# Mutations in a minibinder against a DUF6907 domain-containing protein

The target is a DUF6907 domain-containing protein from Streptomycetaceae, or possibly one domain of it.

Target sequence: MAKSVPNPVNSADDVPALPKLPKPLQSVDVDQPIPFKLTPAAEQLPRTWTFINRYNDQPITLTCMVGCTANHDRDMERAQYPEDIWCQTNGKDVMLPINVTGTSESYRVLRMTMNCIPFSSKMSERLPHVTIEMIDDHWIDGLDPDGLATVISTLSSQLDRLREAHATLIDVRAEYRRHAA

Starting binder: MKKKFRIVLPGPFSPALRRKLRIYGNKLSPEELYELFISSPSFREYLEENGISPEELLEILREAAGGGYAKVEADPDDPDEPIIINFYDPDDDD

This is the structural model for those sequences.
Amino acid sequence: MAKSVPNPVNSADDVPALPKLPKPLQSVDVDQPIPFKLTPAAEQLPRTWTFINRYNDQPITLTCMVGCTANHDRDMERAQYPEDIWCQTNGKDVMLPINVTGTSESYRVLRMTMNCIPFSSKMSERLPHVTIEMIDDHWIDGLDPDGLATVISTLSSQLDRLREAHATLIDVRAEYRRHAA
Amino acid sequence: MKKKFRIVLPGPFSPALRRKLRIYGNKLSPEELYELFISSPSFREYLEENGISPEELLEILREAAGGGYAKVEADPDDPDEPIIINFYDPDDDD
């Protein structure tokens, strides 16, 4: 059961810790409710507002999901079908360089919003749920707490593998420089 | 991947429908696309206004797909932009 210990060939690796992440979503325990952080512009009580029901031309008054920043003014400009009302938090951008040749483009990844469709025929849509744009228009929708915990666990495991790959890359690159000399 | 056919729907359409199309509309069978559209009462109204039955819509989507799949372009923020349905051959990467 012998294991060679990697030799840290490049002690000048100046990325000893991951960059400090923005902290709009600081979930430490996946068994706890997802914390909401209202933006400064939305640090008020949830909006109560009224639209005209297109089925019968009668008013419907509702209170938004907590944290909703959707522009419902457009929903009040003319009659709406109730199923079309959608509450949503602001997404937070995380940007990664996708091309690594020194001129990489930055792509938005893992943009998360909380959503609620209060008059949906589906219970799962009427309850608050999380939507994630993973990358390049690939989306996960309908994440309840258990679903989101699964995503977190999966991503955490892959992050550990990335850390291992980074250490290996340093060693491999050092070996190439030794052989190229 | 080559586009082989597209359908342009000139709207306007609700932001809710556009958001759903943006989220789910990356690679759809005609049946999946049909169900997504028909779930929207504002889209059902659009069909009625244009004299298209739900059955006709499904046949149009099936014919356009020709065994392939659909990818939808919909701006979630501009209800006046058309919805564009692009159809692709299966596994055609030429």
């Amino acid at each position: 059961m012998a294991k060679s210990v990697p030799n840290p060939v490049n002690s000048a690796d100046d990325v000893p810790a991951l960059p400090k992440l923005p902290k709009p979503l600081q979930s430490v325990d996946v068994d706890q409710p997802i914390p909401f952080k209202l933006t400064p512009a939305a640090e008020q009580l949830p909006r109560t507002w009224t639209f005209i029901n297109r089925y019968n031309d009668q008013p419907i008054t509702l209170t938004c999901m907590v944290g909703c920043t959707a522009n419902h003014d457009r929903d009040m400009e003319r009659a709406q079908y109730p199923e079309d009302i959608w509450c949503q938090t602001n997404g937070k951008d995380v940007m990664l360089p996708i091309n690594v040749t020194g001129t990489s483009e930055s792509y938005r990844v893992l943009r998360m919003t909380m959503n609620c469709i209060p008059f949906s025929s589906k219970m799962s849509e009427r309850l608050p749920h999380v939507t994630i744009e993973m990358i390049d228009d690939h989306w996960i929708d309908g994440l309840d707490p258990d679903g989101l915990a699964t995503v977190i666990s999966t991503l955490s495991s892959q992050l550990d593998r990335l850390r291992e790959a980074h250490a290996t890359l340093i060693d491999v690159r050092a070996e190439y420089r030794r052989h190229a000399a | 991947m080559k586009k082989k056919f597209r359908i342009v729907l000139p709207g306007p359409f609700s932001p809710a429908l556009r958001r759903k199309l943006r989220i789910y509309g990356n690679k759809l069978s005609p049946e999946e696309l049909y169900e997504l559209f028909i779930s929207s009462p504002s889209f059902r109204e659009y069909l009625e206004e244009n004299g298209i039955s739900p059955e006709e819509l499904l046949e149009i989507l099936r014919e356009a797909a020709g065994g392939g799949y659909a990818k939808v372009e919909a701006d979630p923020d501009d209800p006046d932009e058309p919805i564009i349905i692009n159809f692709y051959d299966p596994d055609d990467d030429d």

All structures and effects described here are model predictions, untested by experiment.

## Step 1: Tyr19 and Met23

With tyrosine in place of Arg19 and methionine in place of Ile23, both in the binder's first helix, predicted binding is stronger. Arg19 rests on target Trp86. Tyrosine keeps that contact, adds target Asn115, Ile117 and Thr131, and hydrogen-bonds to His129, plausibly because its ring and hydroxyl suit this mixed surface. The pose shifts: residue 23 trades target Trp86, Trp139 and Asp141 for Thr131, and binder Tyr24 loses its hydrogen bond to Asp141. This variant becomes the parent, the design on which further mutations are made.

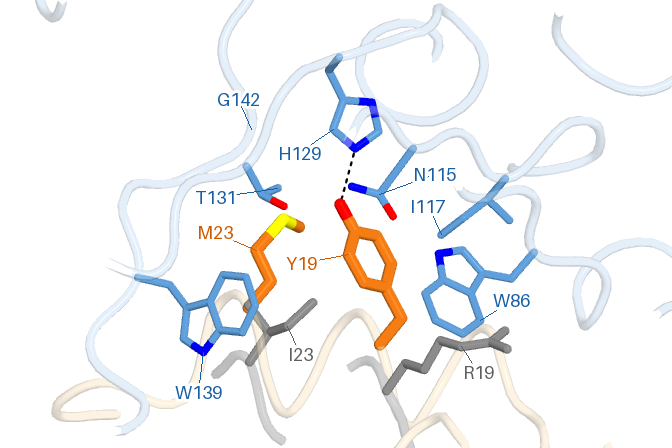
Tyr19 and Met23 near target Trp86, His129 and Thr131, with old side chains gray, new ones orange and target residues blue. Throughout, dashed lines are the polar contacts of just the one model drawn; the description keeps to bonds found in a majority of the models.

## Step 2: Thr23 and Gln24

Threonine in place of Met23, with glutamine in place of Tyr24, is computed to be favorable. The shorter residue 23 touches target Trp139 as well as Thr131. Tyr24 only grazes target Glu125 and Asp141, whereas the glutamine amide hydrogen-bonds to Asp141. Either change may contribute, and both are retained.

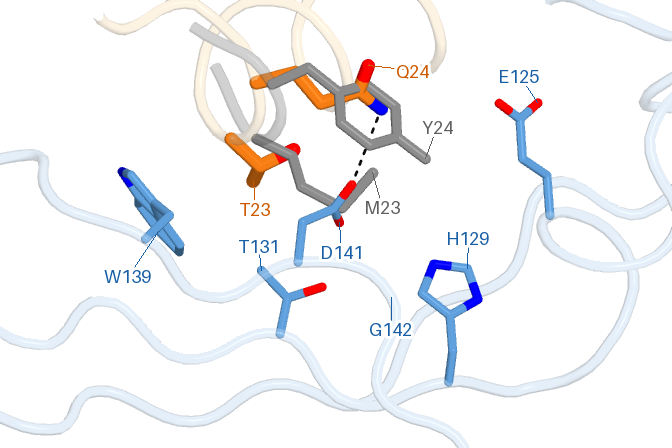
Thr23 and Gln24 with target Thr131, Trp139 and Asp141.

## Step 3: Val23, Thr41 and Asn77

Valine in place of Thr23, threonine in place of Pro41 and asparagine in place of Asp77 are together predicted to improve binding. Valine, similar in shape to threonine but nonpolar, adds contact with target Asp141. In the third helix, Thr41 still lies against target Tyr81 and forms hydrogen bonds to Tyr55 and Glu83, which proline's side chain cannot offer. Loop residue 77 exchanges a hydrogen bond to target Gln88 for packing on Trp86. Binder Phe13, though unchanged, now settles against target Arg74, Arg78 and Gln80. The credit cannot be divided, and all three mutations pass to the new parent.

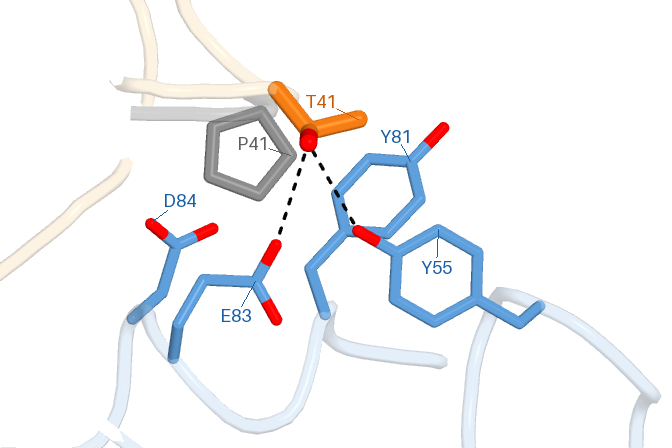
Threonine in place of Pro41, with target Tyr55, Tyr81 and Glu83.

## Step 4: Thr19 and Thr77

Threonine in place of both Tyr19 and Asn77 is predicted to be highly damaging. No reliable binding geometry emerges. Threonine is probably too short to span target Trp86, His129 and Thr131 as tyrosine does, though the loop mutation may also matter. The parent is kept.

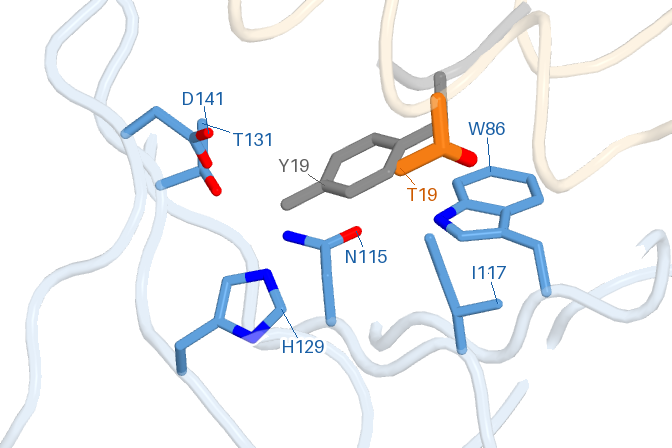
Threonine in place of Tyr19, overlaid on the parent's pose near target Trp86, His129 and Thr131.

## Step 5: Val13 and Arg45

Valine in place of Phe13 and arginine in place of Glu45 are expected to hurt considerably. Valine makes no consistent target contact where the ring lay against Arg74, Arg78 and Gln80. Arg45 preserves the hydrogen bond to target Tyr81, but loses the packing on it and, being positive, the salt bridge to Arg54. Both mutations are dropped.

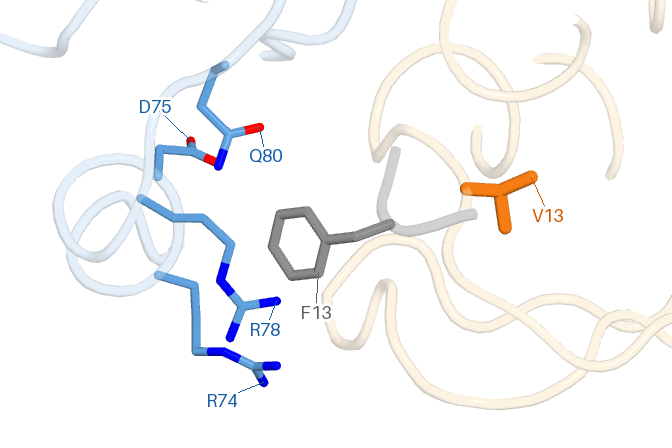
Valine in place of Phe13, with target Arg74, Arg78 and Gln80.

## Step 6: Met23 and Arg24

With methionine in place of Val23 and arginine in place of Gln24, predicted binding is much weaker. Methionine keeps valine's partners, and arginine gains salt bridges to target Glu125 and Asp141. However, the pose shifts and binder Phe13 loses its contacts, suggesting that the longer side chains fit at a cost elsewhere. The parent stands.

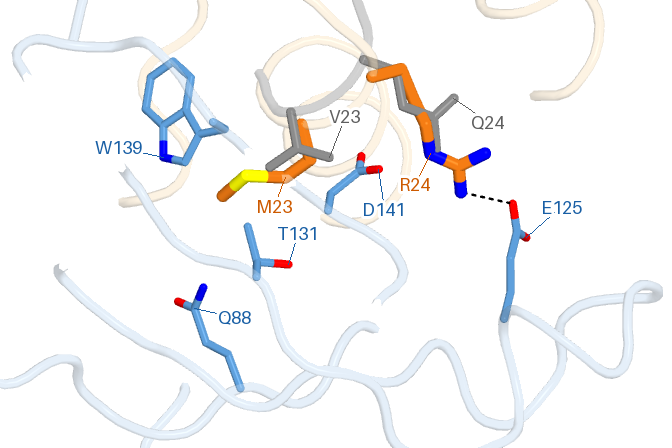
Met23 and Arg24 with target Glu125, Trp139 and Asp141.

## Step 7: Met22 and Phe76

Methionine in place of Arg22, with phenylalanine in place of Pro76, is computed to be strongly unfavorable. Methionine touches target Trp139 as arginine does, and the loop phenylalanine reaches target Gln88 in addition to Trp86. The binder moves, however, and its Phe13 disengages, which may outweigh the added contact. Neither mutation is kept.

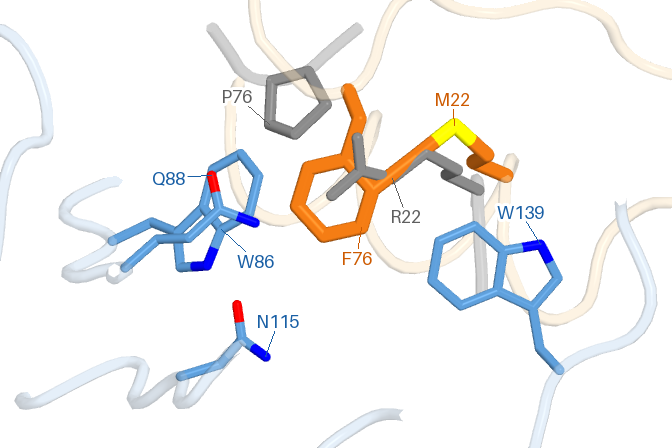
Met22 and Phe76 with target Trp86, Gln88 and Trp139.

## Step 8: Arg20 and Pro41

Arginine in place of Lys20 and proline in place of Thr41 are predicted to impair binding severely. Arginine reproduces lysine's packing on target Ile117 and salt bridge to Glu125. Proline forfeits the hydrogen bonds to target Tyr55 and Glu83, making it the likelier cause. Binder Ser40 gains a hydrogen bond to target Asp84, but Phe13 comes away. The parent is unchanged.

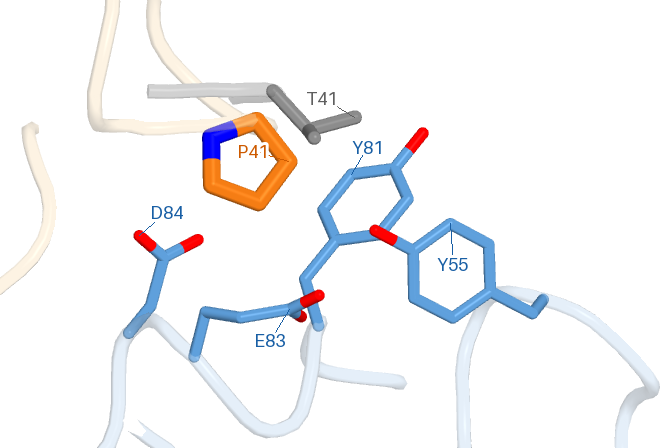
Proline in place of Thr41, with target Tyr55, Tyr81 and Glu83.

## Step 9: Val19 and Gln23

Valine in place of Tyr19, with glutamine in place of Val23, is expected to hurt greatly. The binder has no dependable placement. Valine lacks tyrosine's reach and hydroxyl, while glutamine puts a long polar group where a compact one met target Thr131 and Trp139. Either could be responsible, and both are discarded.

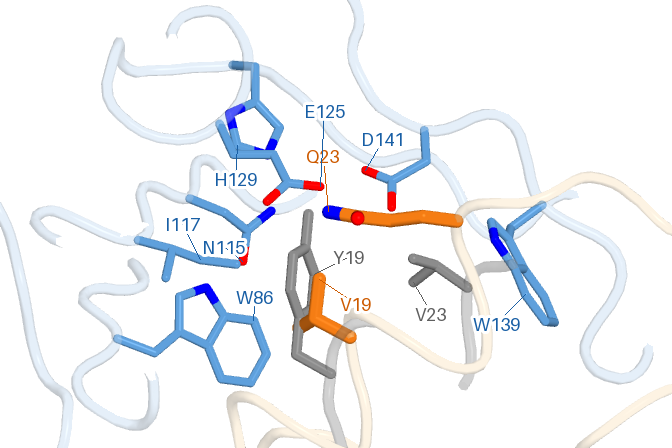
Val19 and Gln23 with target Trp86, His129 and Trp139.

## Step 10: Leu37 and Phe77

With leucine in place of Phe37 and phenylalanine in place of Asn77, predicted binding is far weaker. Residue 37, in the second helix, has no lasting target contact in either form, so any effect is presumably internal. Phe77 extends from target Trp86 to Gln88 and Arg111, and binder Arg22 gains a salt bridge to target Asp137, but Phe13 loses its packing. The contacts do not readily explain so large a decline. The parent is retained.

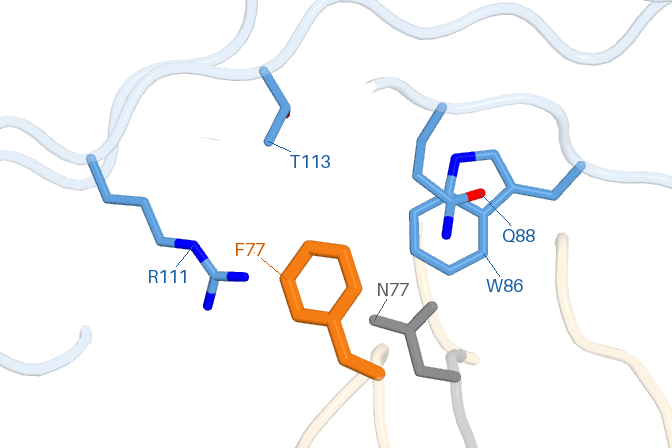
Phenylalanine in place of Asn77, with target Trp86, Gln88 and Arg111.

## Step 11: Val16 and Arg41

Valine in place of Ala16 and arginine in place of Thr41 are computed to be very unfavorable. Valine adds contact with target Trp86 but loses the first helix's backbone hydrogen bond to Asp84, perhaps because its bulk holds the chains apart. Arginine touches only target Tyr81, giving up threonine's hydrogen bonds, and binder Phe13 again detaches. The pair is set aside.

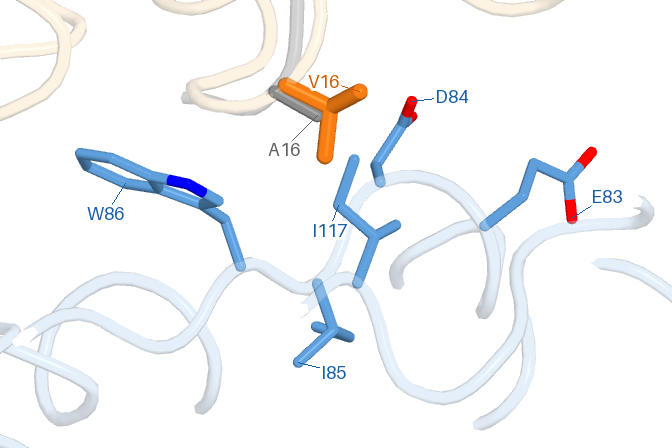
Valine in place of Ala16 near target Asp84, Trp86 and Ile117, with the parent overlaid on the new pose.

## Step 12: Glu22 and Pro23

Glutamate in place of Arg22, with proline in place of Val23, is predicted to be severely damaging. The complex cannot be modelled with confidence. Proline may disrupt the first helix where it meets target Trp139, and glutamate may be repelled by target Asp137 and Asp141. The parent stays.

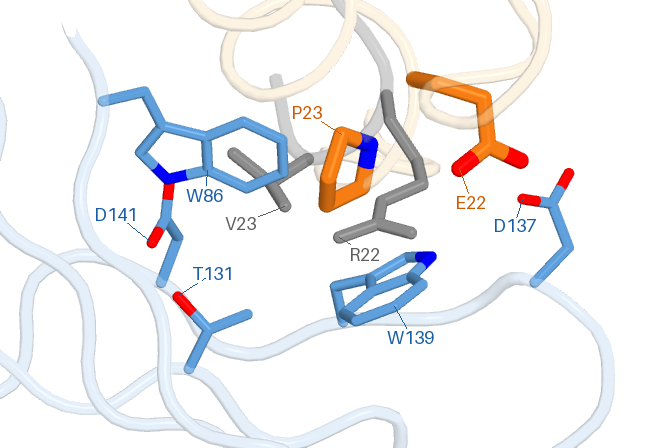
Glu22 and Pro23 with target Asp137, Trp139 and Asp141.

## Step 13: Pro13 and Leu23

Proline in place of Phe13 and leucine in place of Val23 are predicted to impair binding. Of the ring's partners, proline retains only target Arg78, which also gains a salt bridge from binder Asp80. Leucine keeps valine's contacts, but binder Tyr19, Gln24 and Lys27 lose hydrogen bonds to target Thr131, Asp141 and the Trp139 backbone, respectively. Its extra length may displace the helix slightly. Neither mutation is adopted.

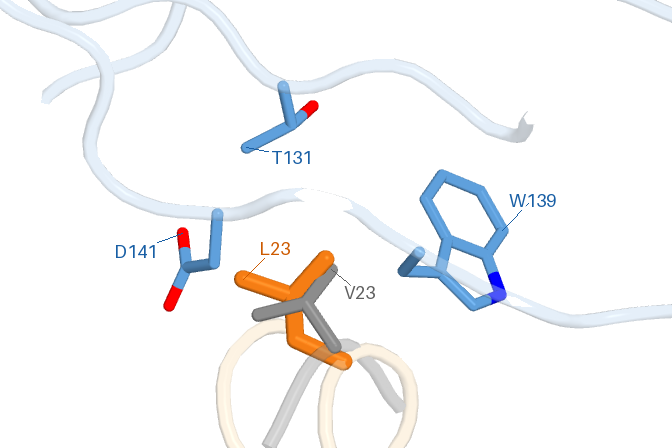
Leucine in place of Val23, with target Thr131, Trp139 and Asp141.

## Step 14: Val19 and Val42

With valine in place of both Tyr19 and Ser42, predicted binding is much weaker. No trustworthy pose is found. Besides the loss of the tyrosine, the third helix loses the serine hydroxyl that hydrogen-bonds to target Asp84, so the causes cannot be separated. The parent is kept.

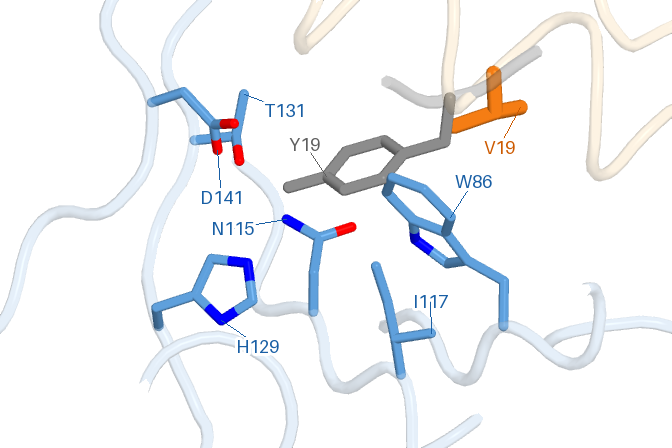
Valine in place of Tyr19, with target Trp86, His129 and Thr131.

## Step 15: Arg13 and Glu80

Arginine in place of Phe13, with glutamate in place of Asp80, is predicted to be tolerated, with essentially no change. Arg13 packs on target Arg74 and forms a salt bridge to Asp75, which may offset the nearby like charge and the lost ring contacts. Glu80 keeps the loop's salt bridge to target Arg74 and adds packing. Without a clear gain, the parent remains.

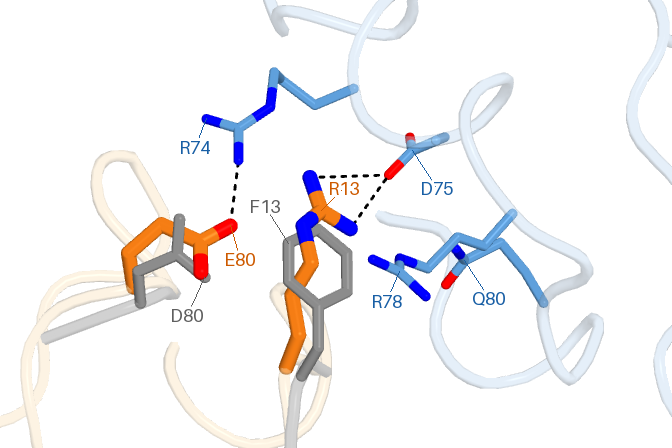
Arg13 and Glu80 with target Arg74, Asp75 and Arg78.

## Step 16: Asn16 and Gln22

Asparagine in place of Ala16 and glutamine in place of Arg22 are expected to hurt substantially. The binder's position becomes uncertain. Asparagine may crowd the close approach to target Asp84 and Ile117, while glutamine removes the long, positive side chain lying on Trp139. Both are rejected.

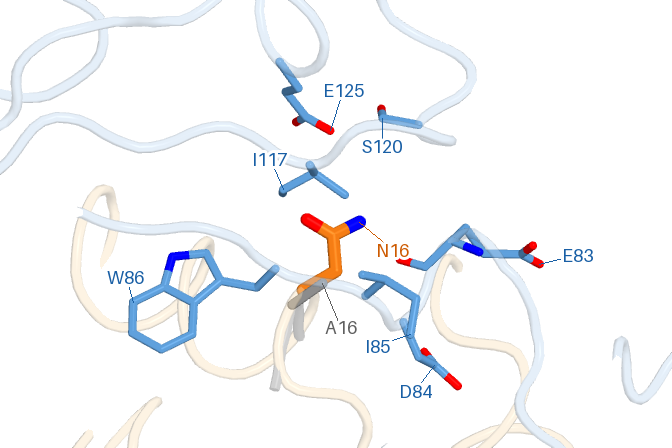
Asparagine in place of Ala16, overlaid on the parent's pose near target Asp84 and Ile117.

## Step 17: Phe19 and His22

Phenylalanine in place of Tyr19, with histidine in place of Arg22, is computed to be highly unfavorable. No convincing complex results. Phenylalanine keeps the ring but lacks the hydroxyl for hydrogen bonds to target His129 and Thr131. This hints that the hydroxyl matters, although histidine beside target Trp139 could equally be responsible. The parent stands.

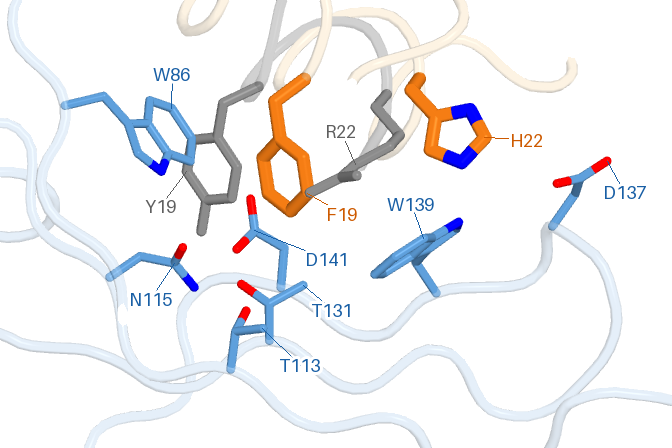
Phe19 and His22 with target Trp86, Thr131 and Trp139.

## Final design

The best design is that of step 3, carrying Tyr19, Val23, Gln24, Thr41 and Asn77. Its interface is confidently modelled, and its predicted binding is far stronger than the starting binder's.

Final binder: MKKKFRIVLPGPFSPALRYKLRVQGNKLSPEELYELFISSTSFREYLEENGISPEELLEILREAAGGGYAKVEADPNDPDEPIIINFYDPDDDD

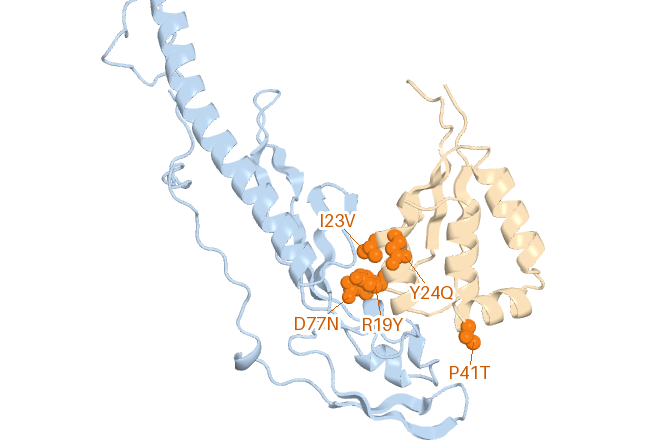
The final complex, with the target pale blue, the binder pale orange and side chains that differ from the start as orange spheres.

## What the predictions favor

Every step combines mutations, so preferences at single positions are inferences. On the binder's first helix, the predictions favor tyrosine at 19, packing on target Trp86 and Ile117 and hydrogen-bonding to His129 and Thr131. They also favor a small residue at 16 beside target Asp84, arginine at 22 and compact valine at 23 against Trp139, and glutamine at 24 facing Asp141.

On the third helix, hydroxyls at 41 and 42 suit target Tyr55, Glu83 and Asp84, and an acid at 45 complements Arg54. Position 13 appears to need a large side chain against target Arg74: phenylalanine, or arginine when accompanied by Glu80.

The predictions disfavor shortening residue 19, enlarging 16 or 23, placing proline within the first helix, and adding aromatic bulk at 76 or 77. Extra local contacts repeatedly coincide with weaker predicted binding when Phe13 loses its hold, so a mutation is best judged across the whole interface.